The target is phosphoribosyl-AMP cyclohydrolase from Caulobacter, an enzyme of histidine biosynthesis. The chain used here was:

Target sequence: MTVSSIFPPAADKTALERGAAIMPRFDANGLVAAIAQHADTGEILMFAWMNDEALKLTLDTGIAHYFSRSRNSLWKKGETSGQLQIVTELRIDCDQDAVLIKVRPQGDGGACHVGFRSCFYRVWENGALVEREA

The binder is a minibinder of 71 residues, and its starting sequence was:

Starting design: GEEEEEEEEEEEQEIINSLESWRAKANRNLAKKYSDKEYEEIVEYQYKLVEEVKEEFKKRRLKRRLKRKKQ

Computed backbone of the complex, before any changes:
């Protein structure tokens, strides 16, 4: 668990689970899990990570920001294409180490860089991964 | 068609309205949390992002107009 200068640590379990303050429990790498869900259809679009800055910017702007572990940097979806994810609702889980964000992805651009609507475009079937869009 | 274009433009406006509403709610809390410099920086960034969304919508509208001319 990594302490954030942006978000206060929880004082106790009651504050963490029942309090009104957002007090994310960042992991050893300073990250919380982020699940993006389509605001209109309910489809799960992608799984990603947020550090404290990404979460702060998401909350302050209503545009989804994430942290790339491979590039060790902040990013937002559609940064080069302009196809941003507009957040309509942000939820945090009971022990505050994962967020669920409901987003409206822009245009025909999918959540996935490969081109699919969702990054979960392969199903495990008969011992192999098969591409199948939901 | 003209009805599909109208529906798309209405959806685009709903997205802009939603983002403006989010921004308004966020800003009420930001003034309490941040220094004046930090507040000015995030507000400027918010406007930049809204402009990026609007610019994307302009591009989509242009593509639709060009597609119609080819028909």
């Amino acid at each position: 668990m990594t302490v954030s200068s942006i978000f206060p640590p929880a004082a106790d379990k009651t504050a963490l689970e029942r309090g009104a303050a957002i007090m994310p429990r960042f992991d050893a790498n300073g990250l919380v899990a982020a699940i993006a869900q389509h605001a209109d259809t309910g489809e799960i679009l992608m799984f990603a990570w947020m550090n404290d800055e990404a979460l702060k910017l998401t909350l302050d702007t209503g545009i989804a920001h994430y942290f790339s572990r491979s590039r060790n940097s902040l990013w937002k979806k559609g940064e080069t294409s302009g196809q941003l994810q507009i957040v309509t609702e942000l939820r945090i889980d009971c022990d505050q180490d994962a967020v669920l964000i409901k987003v409206r992805p822009q245009g025909d651009g999918g959540a996935c860089h490969v081109g699919f609507r969702s990054c979960f475009y392969r199903v495990w079937e008969n011992g192999a991964l098969v591409e199948r869009e939901a | 068609g003209e009805e599909e274009e109208e529906e798309e433009e209405e959806e685009e406006q709903e997205i802009i309205n939603s983002l403006e509403s989010w921004r308004a709610k966020a800003n009420r809390n930001l003034a309490k949390k941040y220094s004046d410099k930090e507040y000015e920086e995030i507000v400027e960034y918010q406007y930049k992002l809204v402009e990026e969304v609007k610019e994307e919508f302009k591009k989509r509208r242009l593509k639709r107009r060009l597609k119609r001319k080819k028909q």

The site on the target combines a short helical stretch, Lys56 to Thr61, the loop residues Gly62 and Ile63 just after it, and neighboring strands that contribute His65, Lys76, Leu84, Ile86 to Leu90, Arg104 and Gln106. Two further loops, around Gly82 and around Gly107 and Asp108, lie at its edge. It is a mixed surface, with greasy patches beside charged side chains and exposed backbone. No binding was measured for anything below: the structures and the effects are all computed.

The binder met this site with two helices. On the first, Ile15 and Leu19 lay against target Ile86, and the Trp22 side chain hydrogen-bonded to the backbone of target Leu59. On the second, Tyr45 and Gln46 gripped the target's helical stretch, while Leu49 reached target Thr61, Ile63 and Lys76. Tyr34, in the loop between the helices, hydrogen-bonded to target Asp60. This starting design was the first template.

The first candidate carried two substitutions on helix 1, Trp22Ile and Leu30Ile. Predicted binding was far weaker, and the template stayed as it was. In the template, Trp22 made its hydrogen bond to the backbone of target Leu59 and also covered target Gly62, Val87 and Thr88; Leu30 only grazed target Asp60. The model found no reliable placement for the variant, so there are no new contacts to compare. A likely reason is that isoleucine is smaller than tryptophan and has no side-chain group that can hydrogen-bond, though the two changes were not tested apart.

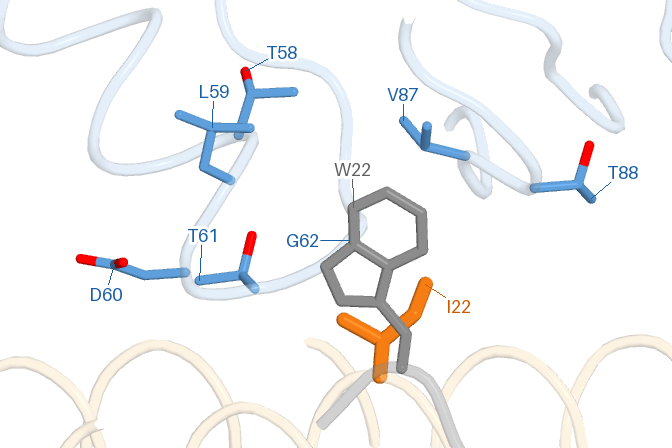
Trp22Ile laid onto the earlier design's pose, with the old side chain in gray, the new one in orange and target residues in blue, including Leu59, Gly62, Val87 and Thr88. Throughout, dashed lines are the polar contacts of just the one model drawn; the description keeps to bonds found in a majority of the models.

The next candidate had a single substitution near the far end of helix 2, Arg60Gln. It was predicted to improve binding, and it became the new template. Arg60 had made only slight contact with target Gly107; Gln60 touched Gly107 and Asp108, just as lightly. Elsewhere, the binder's Tyr34 now reached target Ile6, and its Glu56 met target Gly82. Charge alone would not have suggested this result, since an arginine could in principle pair with Asp108, and the contacts leave much of the gain unexplained.

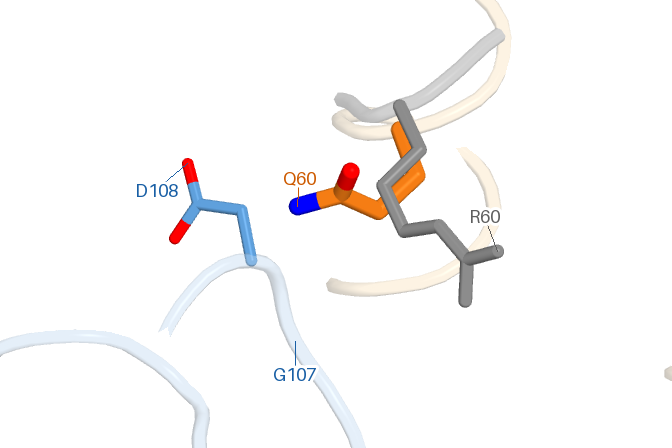
Arg60Gln beside target residues Gly107 and Asp108.

Leu49Val and His60 in place of Gln60 (Gln60His) came together in the following candidate, both on helix 2. The pair was computed to be strongly unfavorable, and the template was kept. Leu49 had rested on target Thr61, Ile63 and Lys76; Val49 kept the first two but lost Lys76. His60 kept a light touch on Asp108 and lost Gly107, while Tyr34 lost both its contact with Ile6 and its hydrogen bond to Asp60. The shorter valine probably filled the space near Lys76 less well, but the share of each substitution in the loss is unknown.

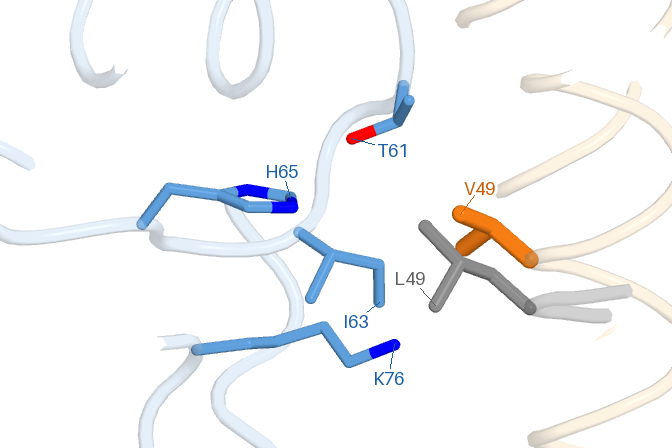
Leu49Val near target residues Thr61, Ile63, His65 and Lys76.

Asn29Thr on helix 1 was then combined with Phe57Met on helix 2. The result was a predicted gain, and both substitutions were carried forward in a new template. Neither site offered an obvious explanation: residue 29 had no steady contact with the target before or after, and residue 57 brushed target Gln106 in both versions. What did appear was a salt bridge between the binder's Lys33 and target Asp60. That attraction between opposite charges may have helped, but nothing shows which substitution, if either, brought it about.

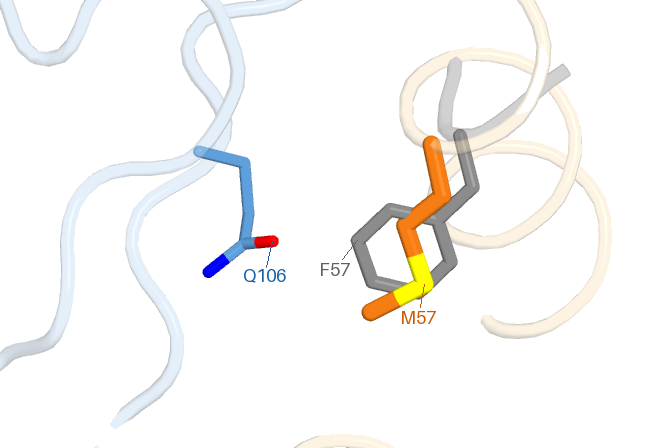
Phe57Met near target residue Gln106.

Leu19Thr, on helix 1, and Glu52Asp, on helix 2, made up the next candidate. Predicted binding fell by a large margin, and the template did not change. Leu19 had covered target Gly62 and Ile63, and Glu52 had formed a salt bridge with target Lys76. The modelled complex was too uncertain to show what replaced them. Threonine is smaller and more polar than leucine, so it was probably a poorer partner for this greasy patch; aspartate keeps the charge of glutamate but is shorter. The two effects cannot be separated.

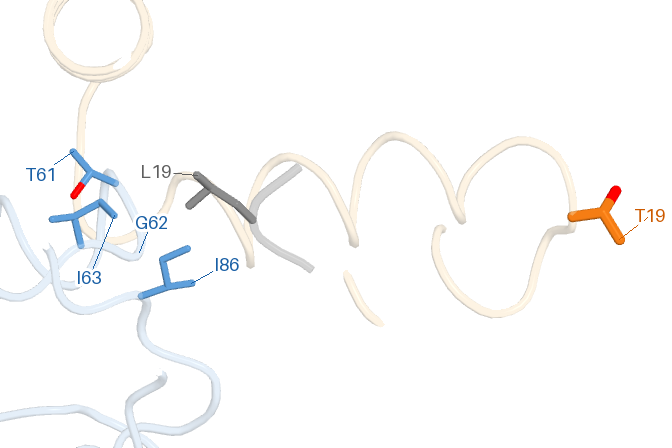
Leu19Thr laid onto the earlier design's pose, near target residues Thr61, Gly62, Ile63 and Ile86.

In the candidate after that, Ile15Glu on helix 1 was paired with Gln60Glu on helix 2. Together they were predicted to impair binding, so the template was retained. Ile15 had lain against target Gln106. Glu15 hydrogen-bonded to Gln106 and also rested on target Arg104, so it had gained contacts on paper. Glu60 still met Gly107, but Tyr34 lost its contact with Ile6. One inference is that the new polar contacts did not repay the loss of a nonpolar side chain close to target Ile86, although Gln60Glu may have contributed as well.

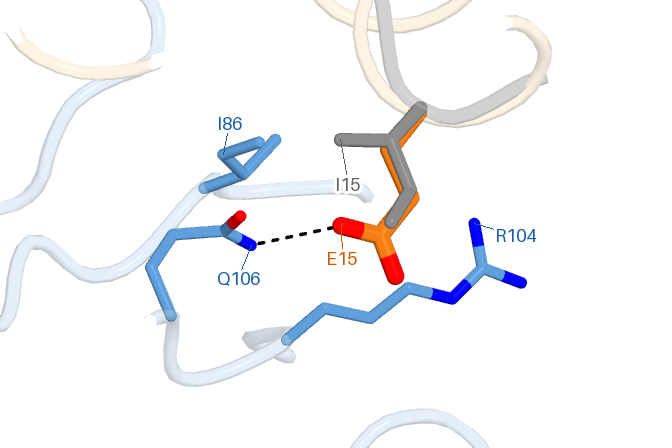
Ile15Glu near target residues Ile86, Arg104 and Gln106.

Position 15 changed again in the next candidate, as Ile15Gln, this time alongside Glu52Ser. This too was computed to be unfavorable, and the template stood. Gln15 behaved much as Glu15 had, with a hydrogen bond to Gln106 and contact with Arg104, but without a charge. Ser52 gave up the salt bridge with target Lys76 for a slight touch on Leu84. The binder's Val53 gained contact with Gln106, and Tyr34 again lost Ile6. Losing a nonpolar side chain at 15 and an ion pair at 52 could each have cost something; the pair does not say how much.

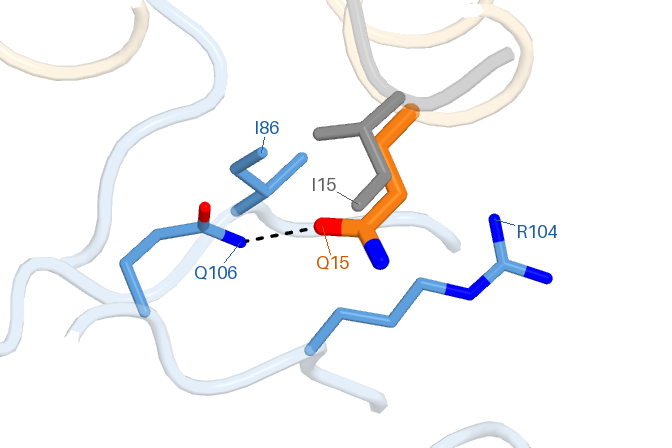
Ile15Gln near target residues Ile86, Arg104 and Gln106.

Glu56Ile and Gln60Glu, one helical turn apart on helix 2, formed the next candidate. Predicted binding was about the same, and the template was not replaced. Glu56 had touched target Gly82 and Gly107, whereas Ile56 lay against Leu84 and Gln106. Glu60 kept Gly107 and hydrogen-bonded to the backbone of Asp108, but it also set a negative charge close to that residue's own. Greasy contact at 56 and repulsion at 60 may have offset each other, which remains a guess while the two are combined.

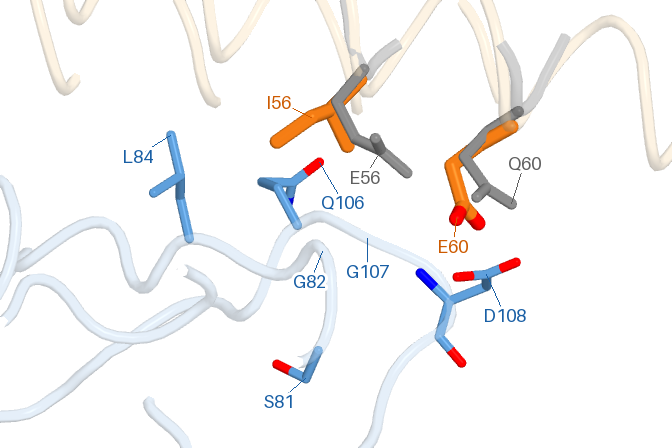
Glu56Ile and Gln60Glu near target residues Ser81, Gly82, Leu84, Gln106, Gly107 and Asp108.

Glu56Ile returned in the following candidate, now with Arg23Gln on helix 1 and with Gln60 left in place. Predicted binding was stronger, and the pair entered the template. Arg23 had only skimmed target Thr61; the Gln23 side chain hydrogen-bonded to the backbone of Thr61 and sat against it. Ile56 spread over Gly82, Gln83, Leu84 and Gln106, and Trp22 added target Glu89. There were losses too, as Tyr34 left Ile6 and the binder's Ile42 left Asp60. The likely benefit lies in the new hydrogen bond, the wider nonpolar contact, or both.

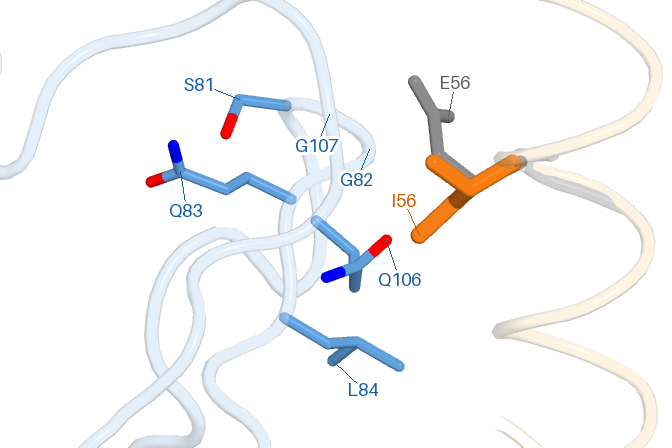
Glu56Ile near target residues Ser81, Gly82, Gln83, Leu84, Gln106 and Gly107.

A single substitution on helix 2, Gln46Leu, came next. It was predicted to impair binding severely, and the template was unchanged. Because it stood alone, the loss belongs to this position. The Gln46 side chain had hydrogen-bonded to the backbone of target Asp60 while resting on Thr61. Leucine is similar in size but cannot make that hydrogen bond, which is the probable cause, although the model gave no dependable pose in which to check it.

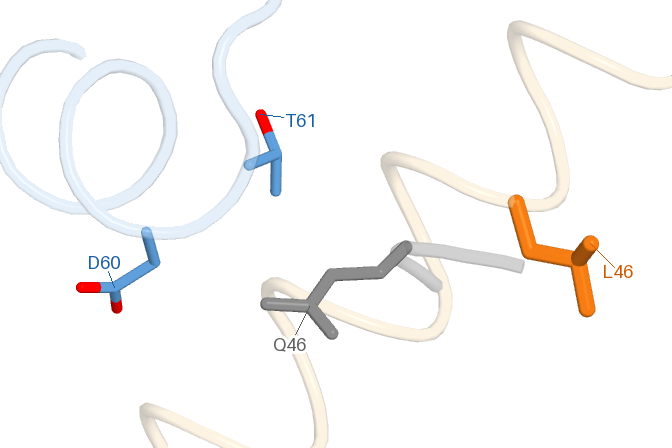
Gln46Leu laid onto the earlier design's pose, near target residues Asp60 and Thr61.

Ser18Glu on helix 1 was then joined with Leu62Glu on helix 2. The computed effect was negligible, and the template remained. Ser18 had lightly touched target Thr88 and Arg104; Glu18 formed a salt bridge with Arg104. Residue 62 had no steady target contact in either form. The new ion pair perhaps added little because it was exposed to water, or a small benefit was cancelled by the other substitution.

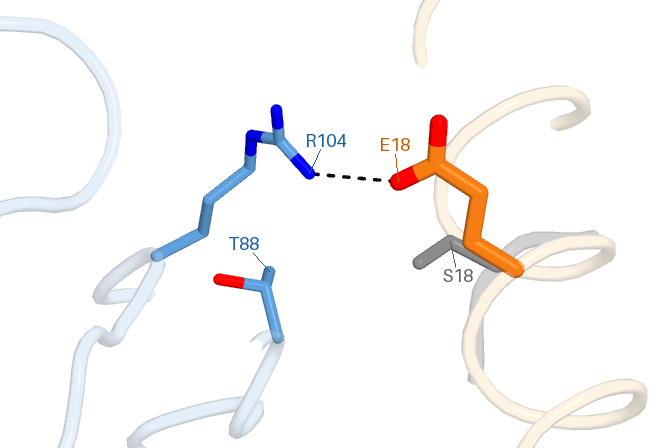
Ser18Glu near target residues Thr88 and Arg104.

Ser18Glu appeared again with a different partner, Glu20Leu, also on helix 1. Predicted binding once more held level, and the template was kept. Glu18 made the same salt bridge with Arg104, and residue 20 had no steady contact before or after. With a second partner, the ion pair still brought no visible advantage.

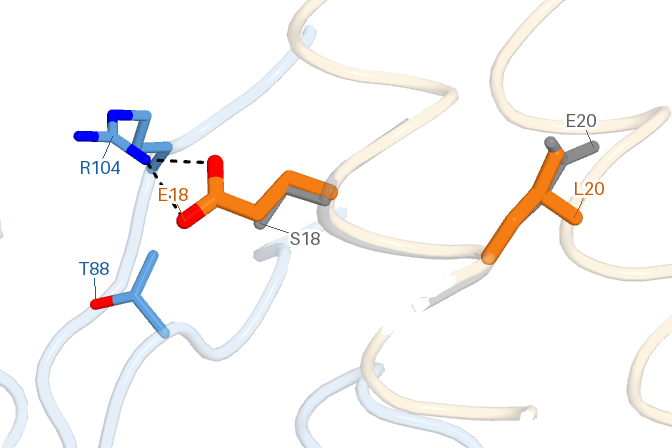
Ser18Glu, from the candidate that also carried Glu20Leu, near target residues Thr88 and Arg104.

A third pairing set Ser18Glu beside Glu9Ile, near the start of helix 1. It was computed to be neutral, so nothing was carried forward. The salt bridge with Arg104 formed again, residue 9 stayed clear of the target, and Ile56 lost its contact with target Gln83. That small loss might have offset a small gain, but the contacts do not settle the matter.

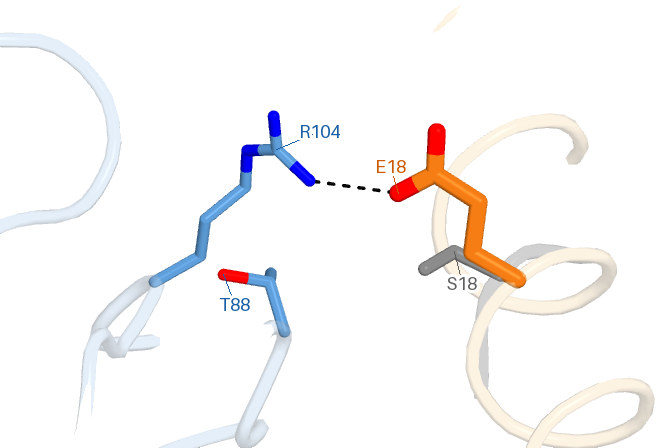
Ser18Glu, from the candidate that also carried Glu9Ile, near target residues Thr88 and Arg104.

Tyr45Trp and Gln60Arg, both on helix 2, were tried together. The outcome was a large predicted loss, and the template stayed. Tyr45 had hydrogen-bonded to target His65 and lain against Leu57 and Thr61, while Gln60 had rested on Gly107. No trustworthy pose emerged for the variant. Tryptophan is also aromatic but bulkier, so it may have fitted poorly where tyrosine sat; the return of arginine at 60 may have added to the loss.

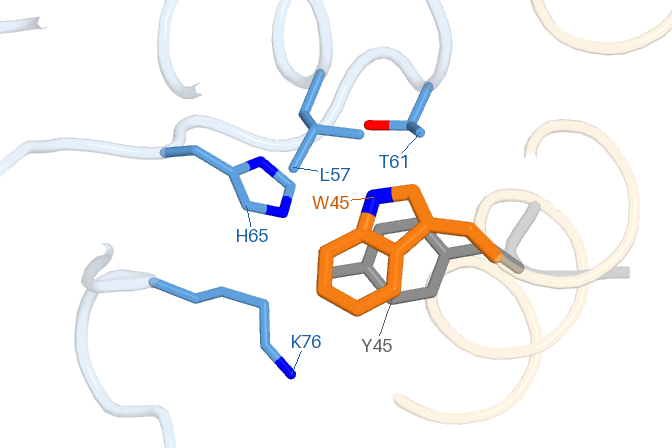
Tyr45Trp laid onto the earlier design's pose, near target residues Leu57, Thr61, His65 and Lys76.

Lys70Ala, almost at the end of helix 2, was tested by itself. Predicted binding was essentially unchanged, and the template was not updated. Neither lysine nor alanine had a steady contact with the target, which fits the lack of effect.

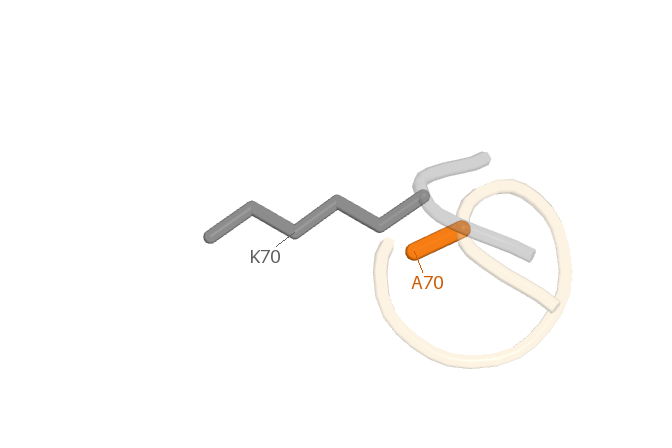
Lys70Ala, with no target residue close enough to be drawn.

The last candidate joined Trp22Asp with Leu30Tyr, both on helix 1. Predicted binding was far weaker, and the template stood. Trp22 had held the backbone of Leu59 and covered Gly62, Val87, Thr88 and Glu89, while Leu30 had rested on Asp60. The variant had no reliable pose. A small, negatively charged aspartate probably suited this surface badly, not least with Glu89 nearby, though Leu30Tyr may share the blame.

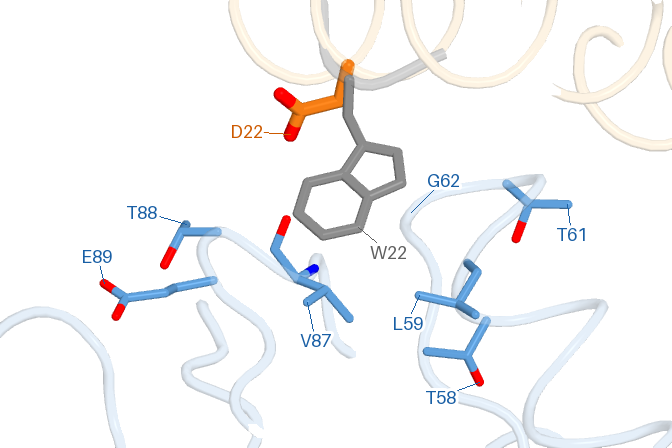
Trp22Asp laid onto the earlier design's pose, near target residues Thr58, Leu59, Thr61, Gly62, Val87, Thr88 and Glu89.

The best design overall was therefore the template that gained Arg23Gln and Glu56Ile, on top of Arg60Gln, Asn29Thr and Phe57Met. Its predicted binding was far stronger than that of the starting design, and its modelled interface was confident.

Final design: GEEEEEEEEEEEQEIINSLESWQAKANRTLAKKYSDKEYEEIVEYQYKLVEEVKEIMKKQRLKRRLKRKKQ

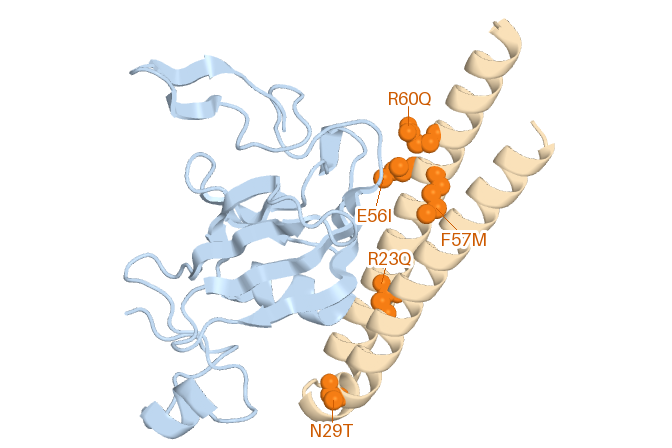
The whole final complex, with the target in pale blue, the binder in pale orange and the side chains that differ from the start as orange spheres.

For this target, the predictions favor a nonpolar center framed by a few well-placed polar groups. On helix 1, they favor keeping Ile15, Leu19 and Trp22 against target Ile86, Ile63 and Val87. Polar or smaller replacements there always accompanied predicted losses, though each was tested with a partner. On helix 2, Gln46 has the clearest support, because changing it alone was very costly: this position calls for a side chain that can hydrogen-bond to the backbone of Asp60. Tyr45, beside His65, and Leu49, beside Ile63 and Lys76, also look worth keeping, with less certainty.

At the edges, Gln23 and Ile56 are favored as a pair, the first for the backbone of Thr61 and the second for the surface around Leu84 and Gln106. Glu52 suits Lys76, though its own importance was never isolated. Position 60 favors glutamine over the original arginine; histidine and glutamate brought no gain in the combinations tried. A new salt bridge is no guarantee of improvement, as Glu18 with Arg104 showed, and changes out of the target's reach, such as the one at position 70, can be expected to matter little. What to avoid, above all, is giving up the central nonpolar contacts or the hydrogen bonds to the target's backbone.